# A minibinder at the sheet and loops of Imm1

A tyrosine in a loop of Immunity protein Imm1 offers a binder both an aromatic ring to rest against and a partner for hydrogen bonds. It belongs to a site of strands and loops, addressed here by a 64-residue minibinder. All structures and outcomes come from computational prediction, and none has been measured in a laboratory.

Target sequence: MANVEAYYKNGAGATMLSSAADVDALVDAVLAEPFENSVIALYSNDRPQTEQGYPDHELRIALYAEAKVGGIRYAGSDRTARGVWYVPGAVSERDEPFYYYQGHDEGWPQDSEVSIEQVRQAIRQFVEDNGARPSGPEWAEWPENVA

Starting binder: MKLKRIGVDDEEWEIAEEVAAEVNEEFNSNPGLRLRLILYDGVVIITAPEERIERFLELFAERR

Computed backbone of the complex, before any changes:
């Protein structure tokens, strides 16, 4: 099983994932966090890194416990998934869907709200597939004007 | 958090890696906040807090 590092909490080191149970525990922990820690950055340790330690991919997850929705973003260098992608979902009722990564706000596409179960499934696939872009959902390109 | 996409050639990619290392040393943050680079076919994707992106772009422009 590939080892995955997940970051969401300011000042903490990585949370390590190796199983579906670890994924569910992570999602539950983040749903219980203040909204300033509502984004998870995930990296597979079995993927190549540069000498300086830069990854060739990133799975990024947003979670909004009050509304029971989240978001799924993947950035990659593989032929079939190179670029920045998100999973389209429901159109948000918020004027601007934003979340926070360790207190830093980030905007997400208006039509990016997916279920918490879709989030769990995407992370499980990422862990099982050694950091590949999850194959279950359909993906769209991340818009240029979303920051 | 910002995401920027920059077109680069091979020489510029090497510069981007060097600049990223300098920015990450300057800010000396926890691993979760490191400026990140992902390269594919002449495009660098940069992810970091806005201040770090701005510093990266400043240094990169001086050297490219």
């Amino acid at each position: 099983m590939a080892n995955v590092e997940a970051y969401y909490k300011n000042g903490a080191g990585a949370t390590m994932l190796s199983s579906a149970a670890d994924v569910d525990a992570l999602v539950d922990a983040v749903l219980a966090e203040p909204f300033e820690n509502s984004v998870i950055a995930l990296y597979s340790n079995d993927r190549p890194q540069t000498e300086q330690g830069y990854p060739d991919h990133e799975l990024r997850i947003a979670l909004y416990a009050e509304a029971k929705v989240g978001g799924i973003r993947y950035a990659g260098s593989d032929r079939t998934a190179r670029g920045v992608w998100y999973v389209p979902g429901a159109v948000s009722e918020r004027d601007e869907p934003f979340y926070y990564y360790q207190g830093h706000d980030e905007g997400w596409p208006q039509d990016s709200e997916v279920s918490i179960e879709q989030v769990r499934q995407a992370i499980r696939q990422f862990v099982e597939d050694n950091g590949a872009r999850p194959s279950g959902p359909e993906w769209a390109e991340w818009p240029e004007n979303v920051a | 958090m910002k995401l920027k996409r920059i077109g680069v050639d091979d020489e510029e990619w090497e510069i981007a890696e060097e600049v990223a290392a300098e920015v990450n040393e300057e800010f000396n943050s926890n691993p979760g906040l490191r400026l990140r680079l992902i390269l594919y076919d002449g495009v660098v994707i940069i992810t970091a807090p806005e201040e770090r992106i701005e510093r990266f772009l400043e240094l990169f422009a001086e050297r490219r």

That tyrosine is the target's Y54, initially met by binder residues A20, A21 and L37. Each trial mutates the running best binder and is compared with it.

## The second strand and the first helix

Trial 1, Y40S, may render the binder more potent than the starting design. In the binder's second strand, Y40 lies against the target's S77, R82 and G83, whereas serine hydrogen-bonds to the backbone of target G76 and G83. Glycines leave their backbone accessible, which plausibly suits a short polar side chain. Y40S is carried forward.

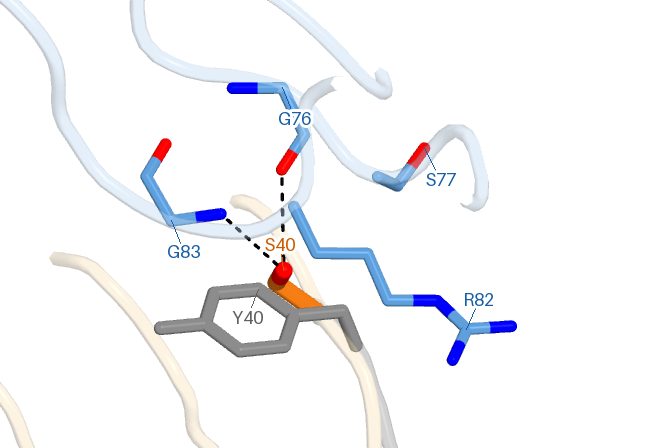
Y40S beside target G76, S77, R82 and G83, with the old side chain gray, the new one orange and target residues blue. These views use one predicted model apiece and draw its polar contacts as dashes; the text follows the consensus of the predictions, so the two can differ.

Versus the running best, the L39A variant of trial 2 is probably the weaker binder. Leucine and alanine alike only graze the target's S77, so the contacts do not explain the decline. The larger side chain may support the binder's own structure, and L39 stays.

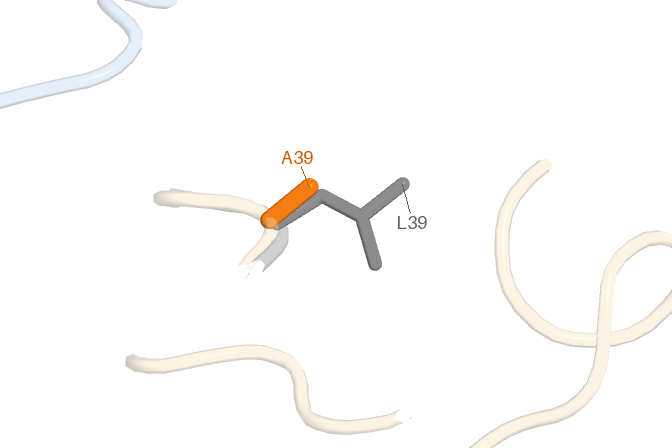
L39A, with no target residue near enough to be drawn.

For A20W, in trial 3, predicted affinity is far lower. A20, in the binder's first helix, rests against the target's Y54, and with tryptophan no reliable bound arrangement emerges. A space suited to a methyl group probably cannot hold an indole ring. The mutation is dropped.

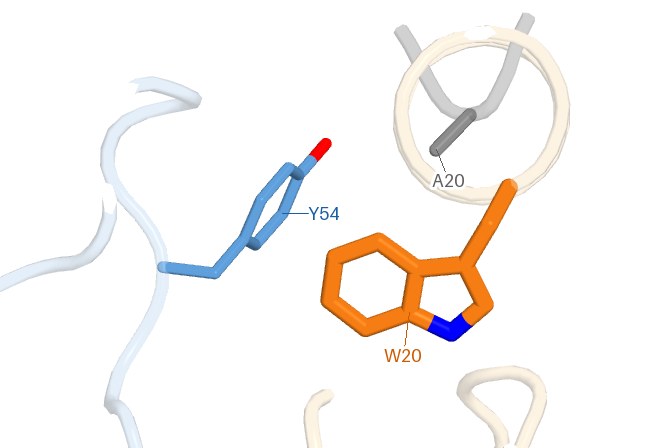
A20W beside target Y54.

## The first strand and the target's C-terminal loop

In trial 4, L3I+R52Q may make the binder more potent than the running best. I3 preserves the leucine's contact with target V84 and adds a hydrogen bond between its backbone and that of target A147. Nearby, the binder's R5 gains a bond to the backbone of target P143. Binder position 52, in the second helix, has no lasting contact with the target as either residue. Isoleucine's preference for strands could explain the gain, but neither mutation is tested alone. Both are carried forward.

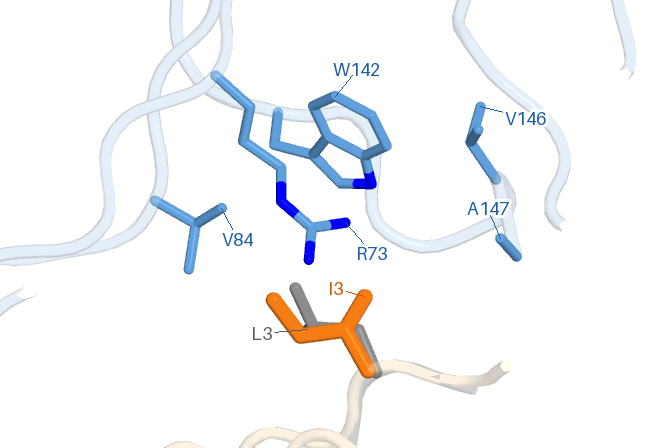
L3I among target R73, V84, W142, V146 and A147.

## The second strand and the loop before it

The I38R variant of trial 5 is probably a much weaker binder than the running best. I38 nestles against target P55, D56 and H57. With arginine the binder shifts, and the new side chain instead meets target E144 and bonds to the backbone of W142. The binder's M1 loses target Y101 and H104, and its I3 loses V84. A long, charged group seems unable to replace the compact hydrophobic one, so I38 stays.

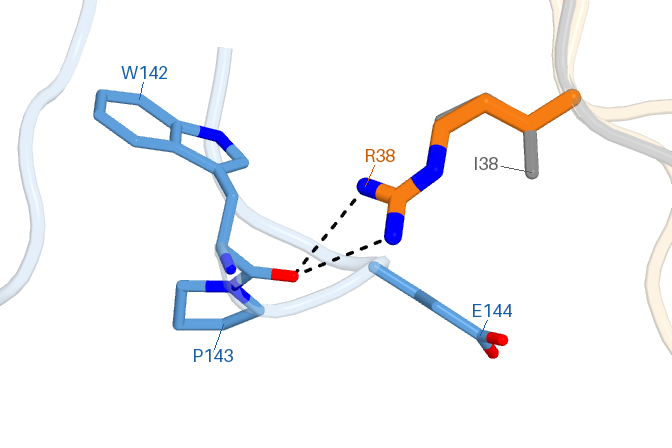
I38R near target W142, P143 and E144, with the old binder superimposed on the new pose.

Predicted affinity is lower for S40Y, in trial 6. The restored ring again touches target S77, R82 and G83, but the backbone hydrogen bonds vanish, and the binder's D41 no longer lies against R82. This reversal supports the reading of trial 1, and serine is retained.

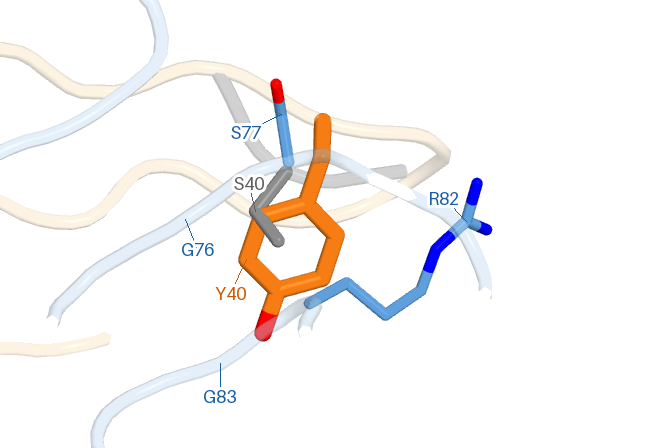
S40Y beside target G76, S77, R82 and G83.

L37P, in trial 7, may leave the binder more potent. Both residues contact the target's Y54 from the loop before the second strand. Elsewhere, binder P31 gains contact with target Y7 and binder T47 hydrogen-bonds to target R73, while binder E17 lets go of target T50. Proline restricts the backbone, and perhaps holds the loop in a favorable shape while still offering Y54 a nonpolar surface. L37P joins the running best.

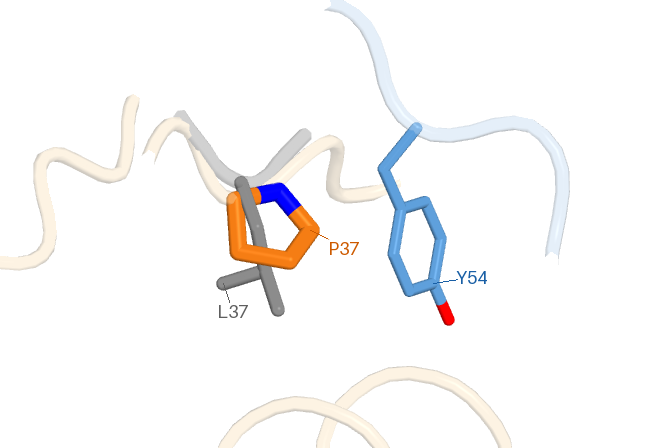
L37P beside target Y54.

Against the running best, trial 8's S40N variant is probably the weaker binder. Asparagine keeps the bonds to target G76 and G83 but leans on R82 instead of S77. Binder I38 loses target P55, and binder I45 loses G83. Hydrogen bonding alone is apparently insufficient, and serine's small size may matter too. S40 stays.

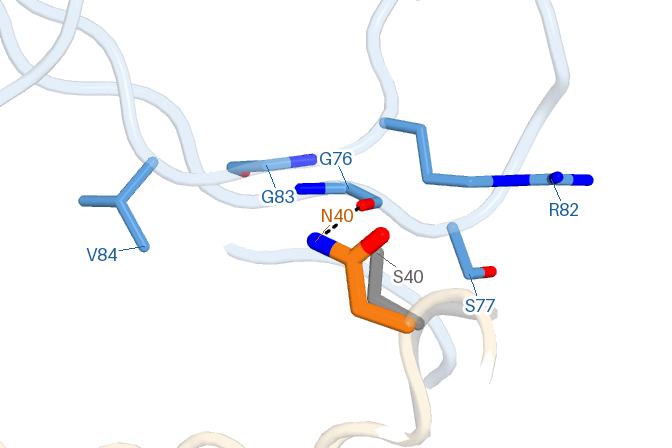
S40N beside target G76, S77, R82, G83 and V84.

With L39G, in trial 9, computed affinity is far lower. The leucine scarcely reaches target S77, yet its removal leaves no dependable model of the complex. Glycine makes strands flexible and offers no side chain for internal support, so the binder's fold may be what suffers. The mutation is discarded.

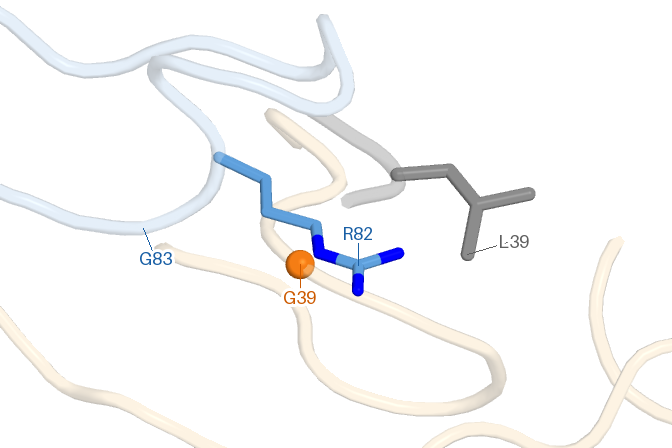
L39G near target R82 and G83, with the variant superimposed on the earlier design's pose.

## Across the binder's strands and adjoining loops

Trial 10, T47E, may render the binder far less potent. In the third strand, threonine hydrogen-bonds to the target's R73. Glutamate forms a salt bridge with that arginine but also comes close to the target's negatively charged E106. Binder A20 loses target Y54, and binder I38 loses P55. Repulsion and extra length plausibly outweigh the new ion pair, and T47 stays.

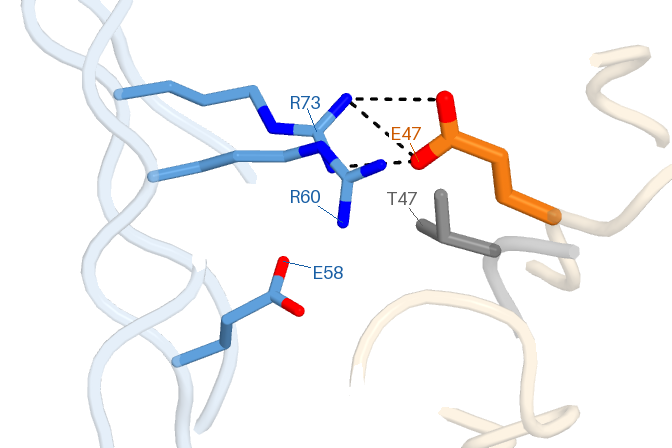
T47E among target E58, R60 and R73.

The L39H variant of trial 11 is probably about as good a binder as the running best. Histidine, like leucine, merely brushes target S77. Taken with alanine and glycine, this suggests that the position needs some bulk but not leucine specifically. With no clear gain, leucine remains.

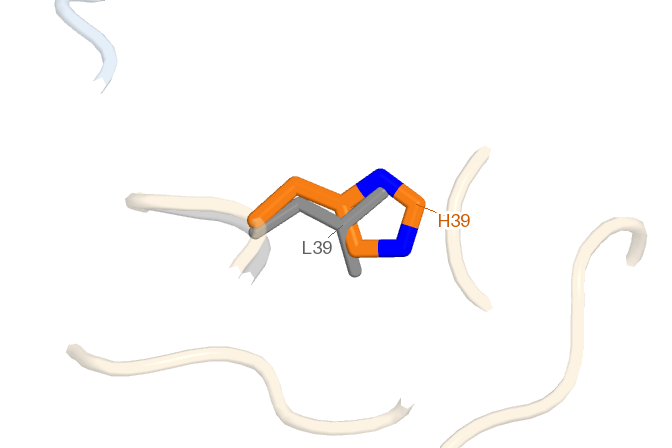
L39H, with no target residue within drawing range.

Modelled affinity is far lower for I3L+L35D, in trial 12. Leucine at binder position 3 keeps target V84 and reaches W142, but gives up both the contact and the backbone bond with A147. In the binder's loop, L35 only skims target Y54, and aspartate makes no persistent contact. A loosened first strand or a charge in place of a hydrophobic loop residue could be responsible, and the trial cannot separate them. Neither mutation is kept.

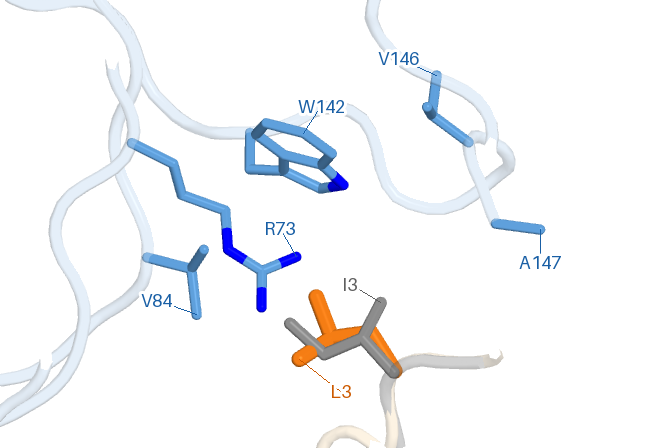
I3L among target R73, V84, W142, V146 and A147.

P37D, in trial 13, may make the binder much less potent. Proline sits against the target's Y54, whereas the aspartate variant cannot be placed on the target with any certainty. Both leucine and proline offer that ring a nonpolar surface, and a carboxylate is probably costly to shield from water there. P37 stays.

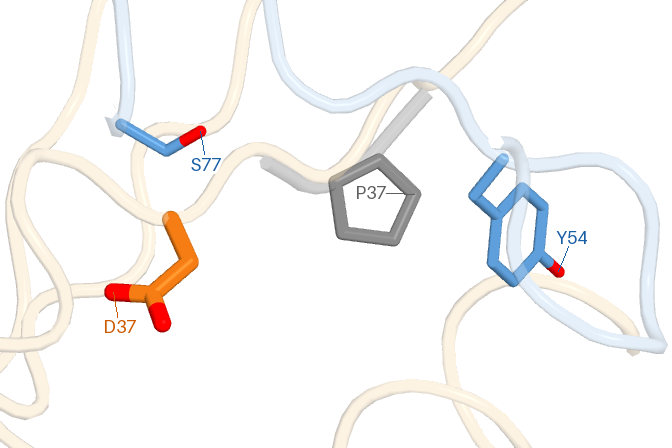
P37D near target Y54 and S77, with the variant overlaid on the earlier design's pose.

## The patch around target Y101 and H104

Versus the running best, the P49I variant of trial 14 is probably an equally good binder. From the loop after the third strand, either side chain touches the target's H104. A modest nonpolar contact seems sufficient, and proline is left in place.

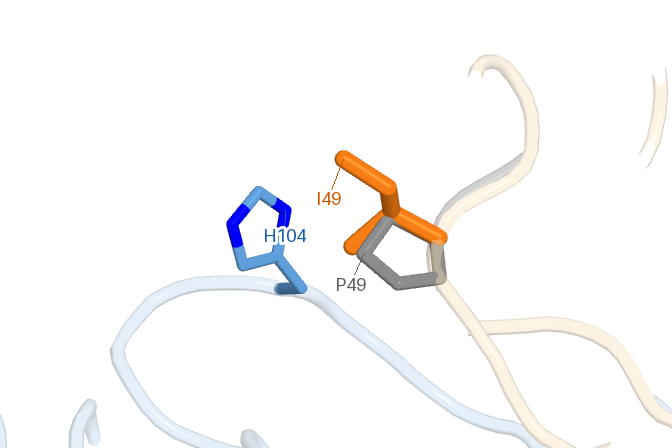
P49I beside target H104.

Expected affinity is lower for G32M, in trial 15. The binder's loop keeps its backbone hydrogen bond to target Y101, and methionine adds contacts with target Y7, Y8, K9 and Q102. Binder P31, however, loses Y7. The added side chain may displace its neighbor or strain a loop suited to glycine, so more contact need not mean a better fit. G32 is retained.

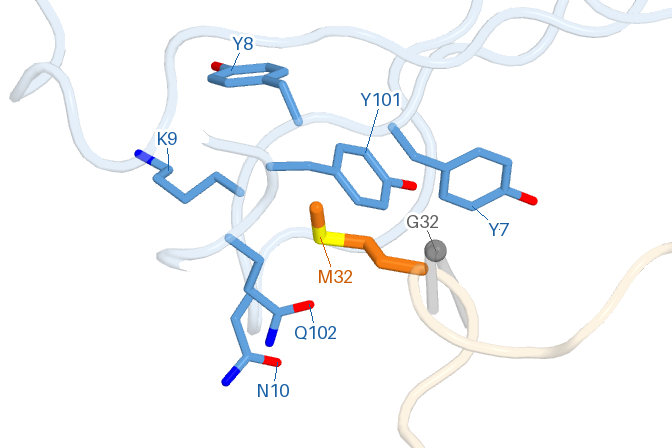
G32M beside target Y7, Y8, K9, N10, Y101 and Q102.

In trial 16, M1F may leave the binder far less potent. At the binder's N-terminus, phenylalanine keeps methionine's contacts with target Y101, H104 and E106, and the backbone bond with D105. Elsewhere, binder L33 loses target H104, I38 loses target P55 and S40 loses its close fit against target S77. The rigid ring may unsettle a patch that flexible methionine can adapt to, although the contacts only partly explain so large a drop. M1 stays.

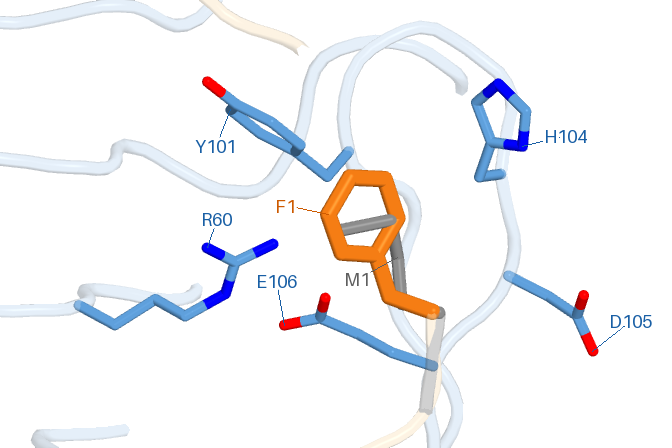
M1F among target R60, Y101, H104, D105 and E106.

## The interface as a whole

The best design is that of trial 7, carrying L3I+L37P+Y40S+R52Q. It is predicted to bind far better than the start, with a confidently modelled interface.

Final binder: MKIKRIGVDDEEWEIAEEVAAEVNEEFNSNPGLRLRPILSDGVVIITAPEEQIERFLELFAERR

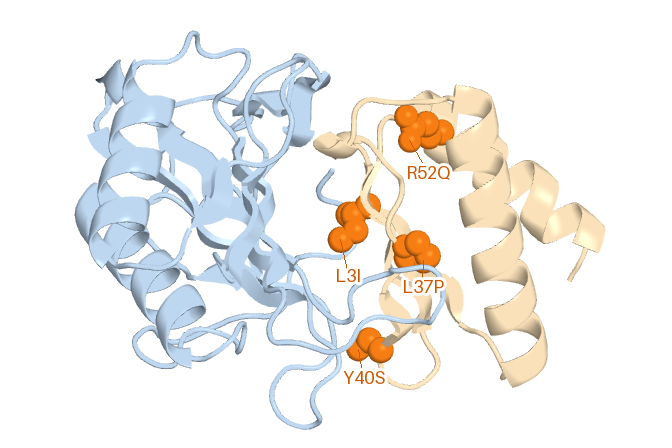
The final complex, with the target pale blue, the binder pale orange and the side chains that differ from the start as orange spheres.

Around target Y54 through H57, the predictions favor compact nonpolar binder residues: alanine at 20, proline at 37 and isoleucine at 38. They favor a small serine at binder position 40 for the backbone of target G76 and G83, and neutral threonine at 47 for target R73. Against target Y101 and H104, they favor flexible M1 and a loop containing G32, while binder position 49 accepts proline or isoleucine. Binder I3 pairs with target A147 in the best model, though its separate contribution is unresolved. Binder position 39 appears to need bulk despite hardly meeting the target.

The models disfavor large rings at binder positions 1, 20 and 40, added bulk at 32, charges at 37, 38 and 47, and alanine or glycine at 39. On this target they tend to reward a close fit that preserves neighboring contacts over a larger side chain that makes new ones.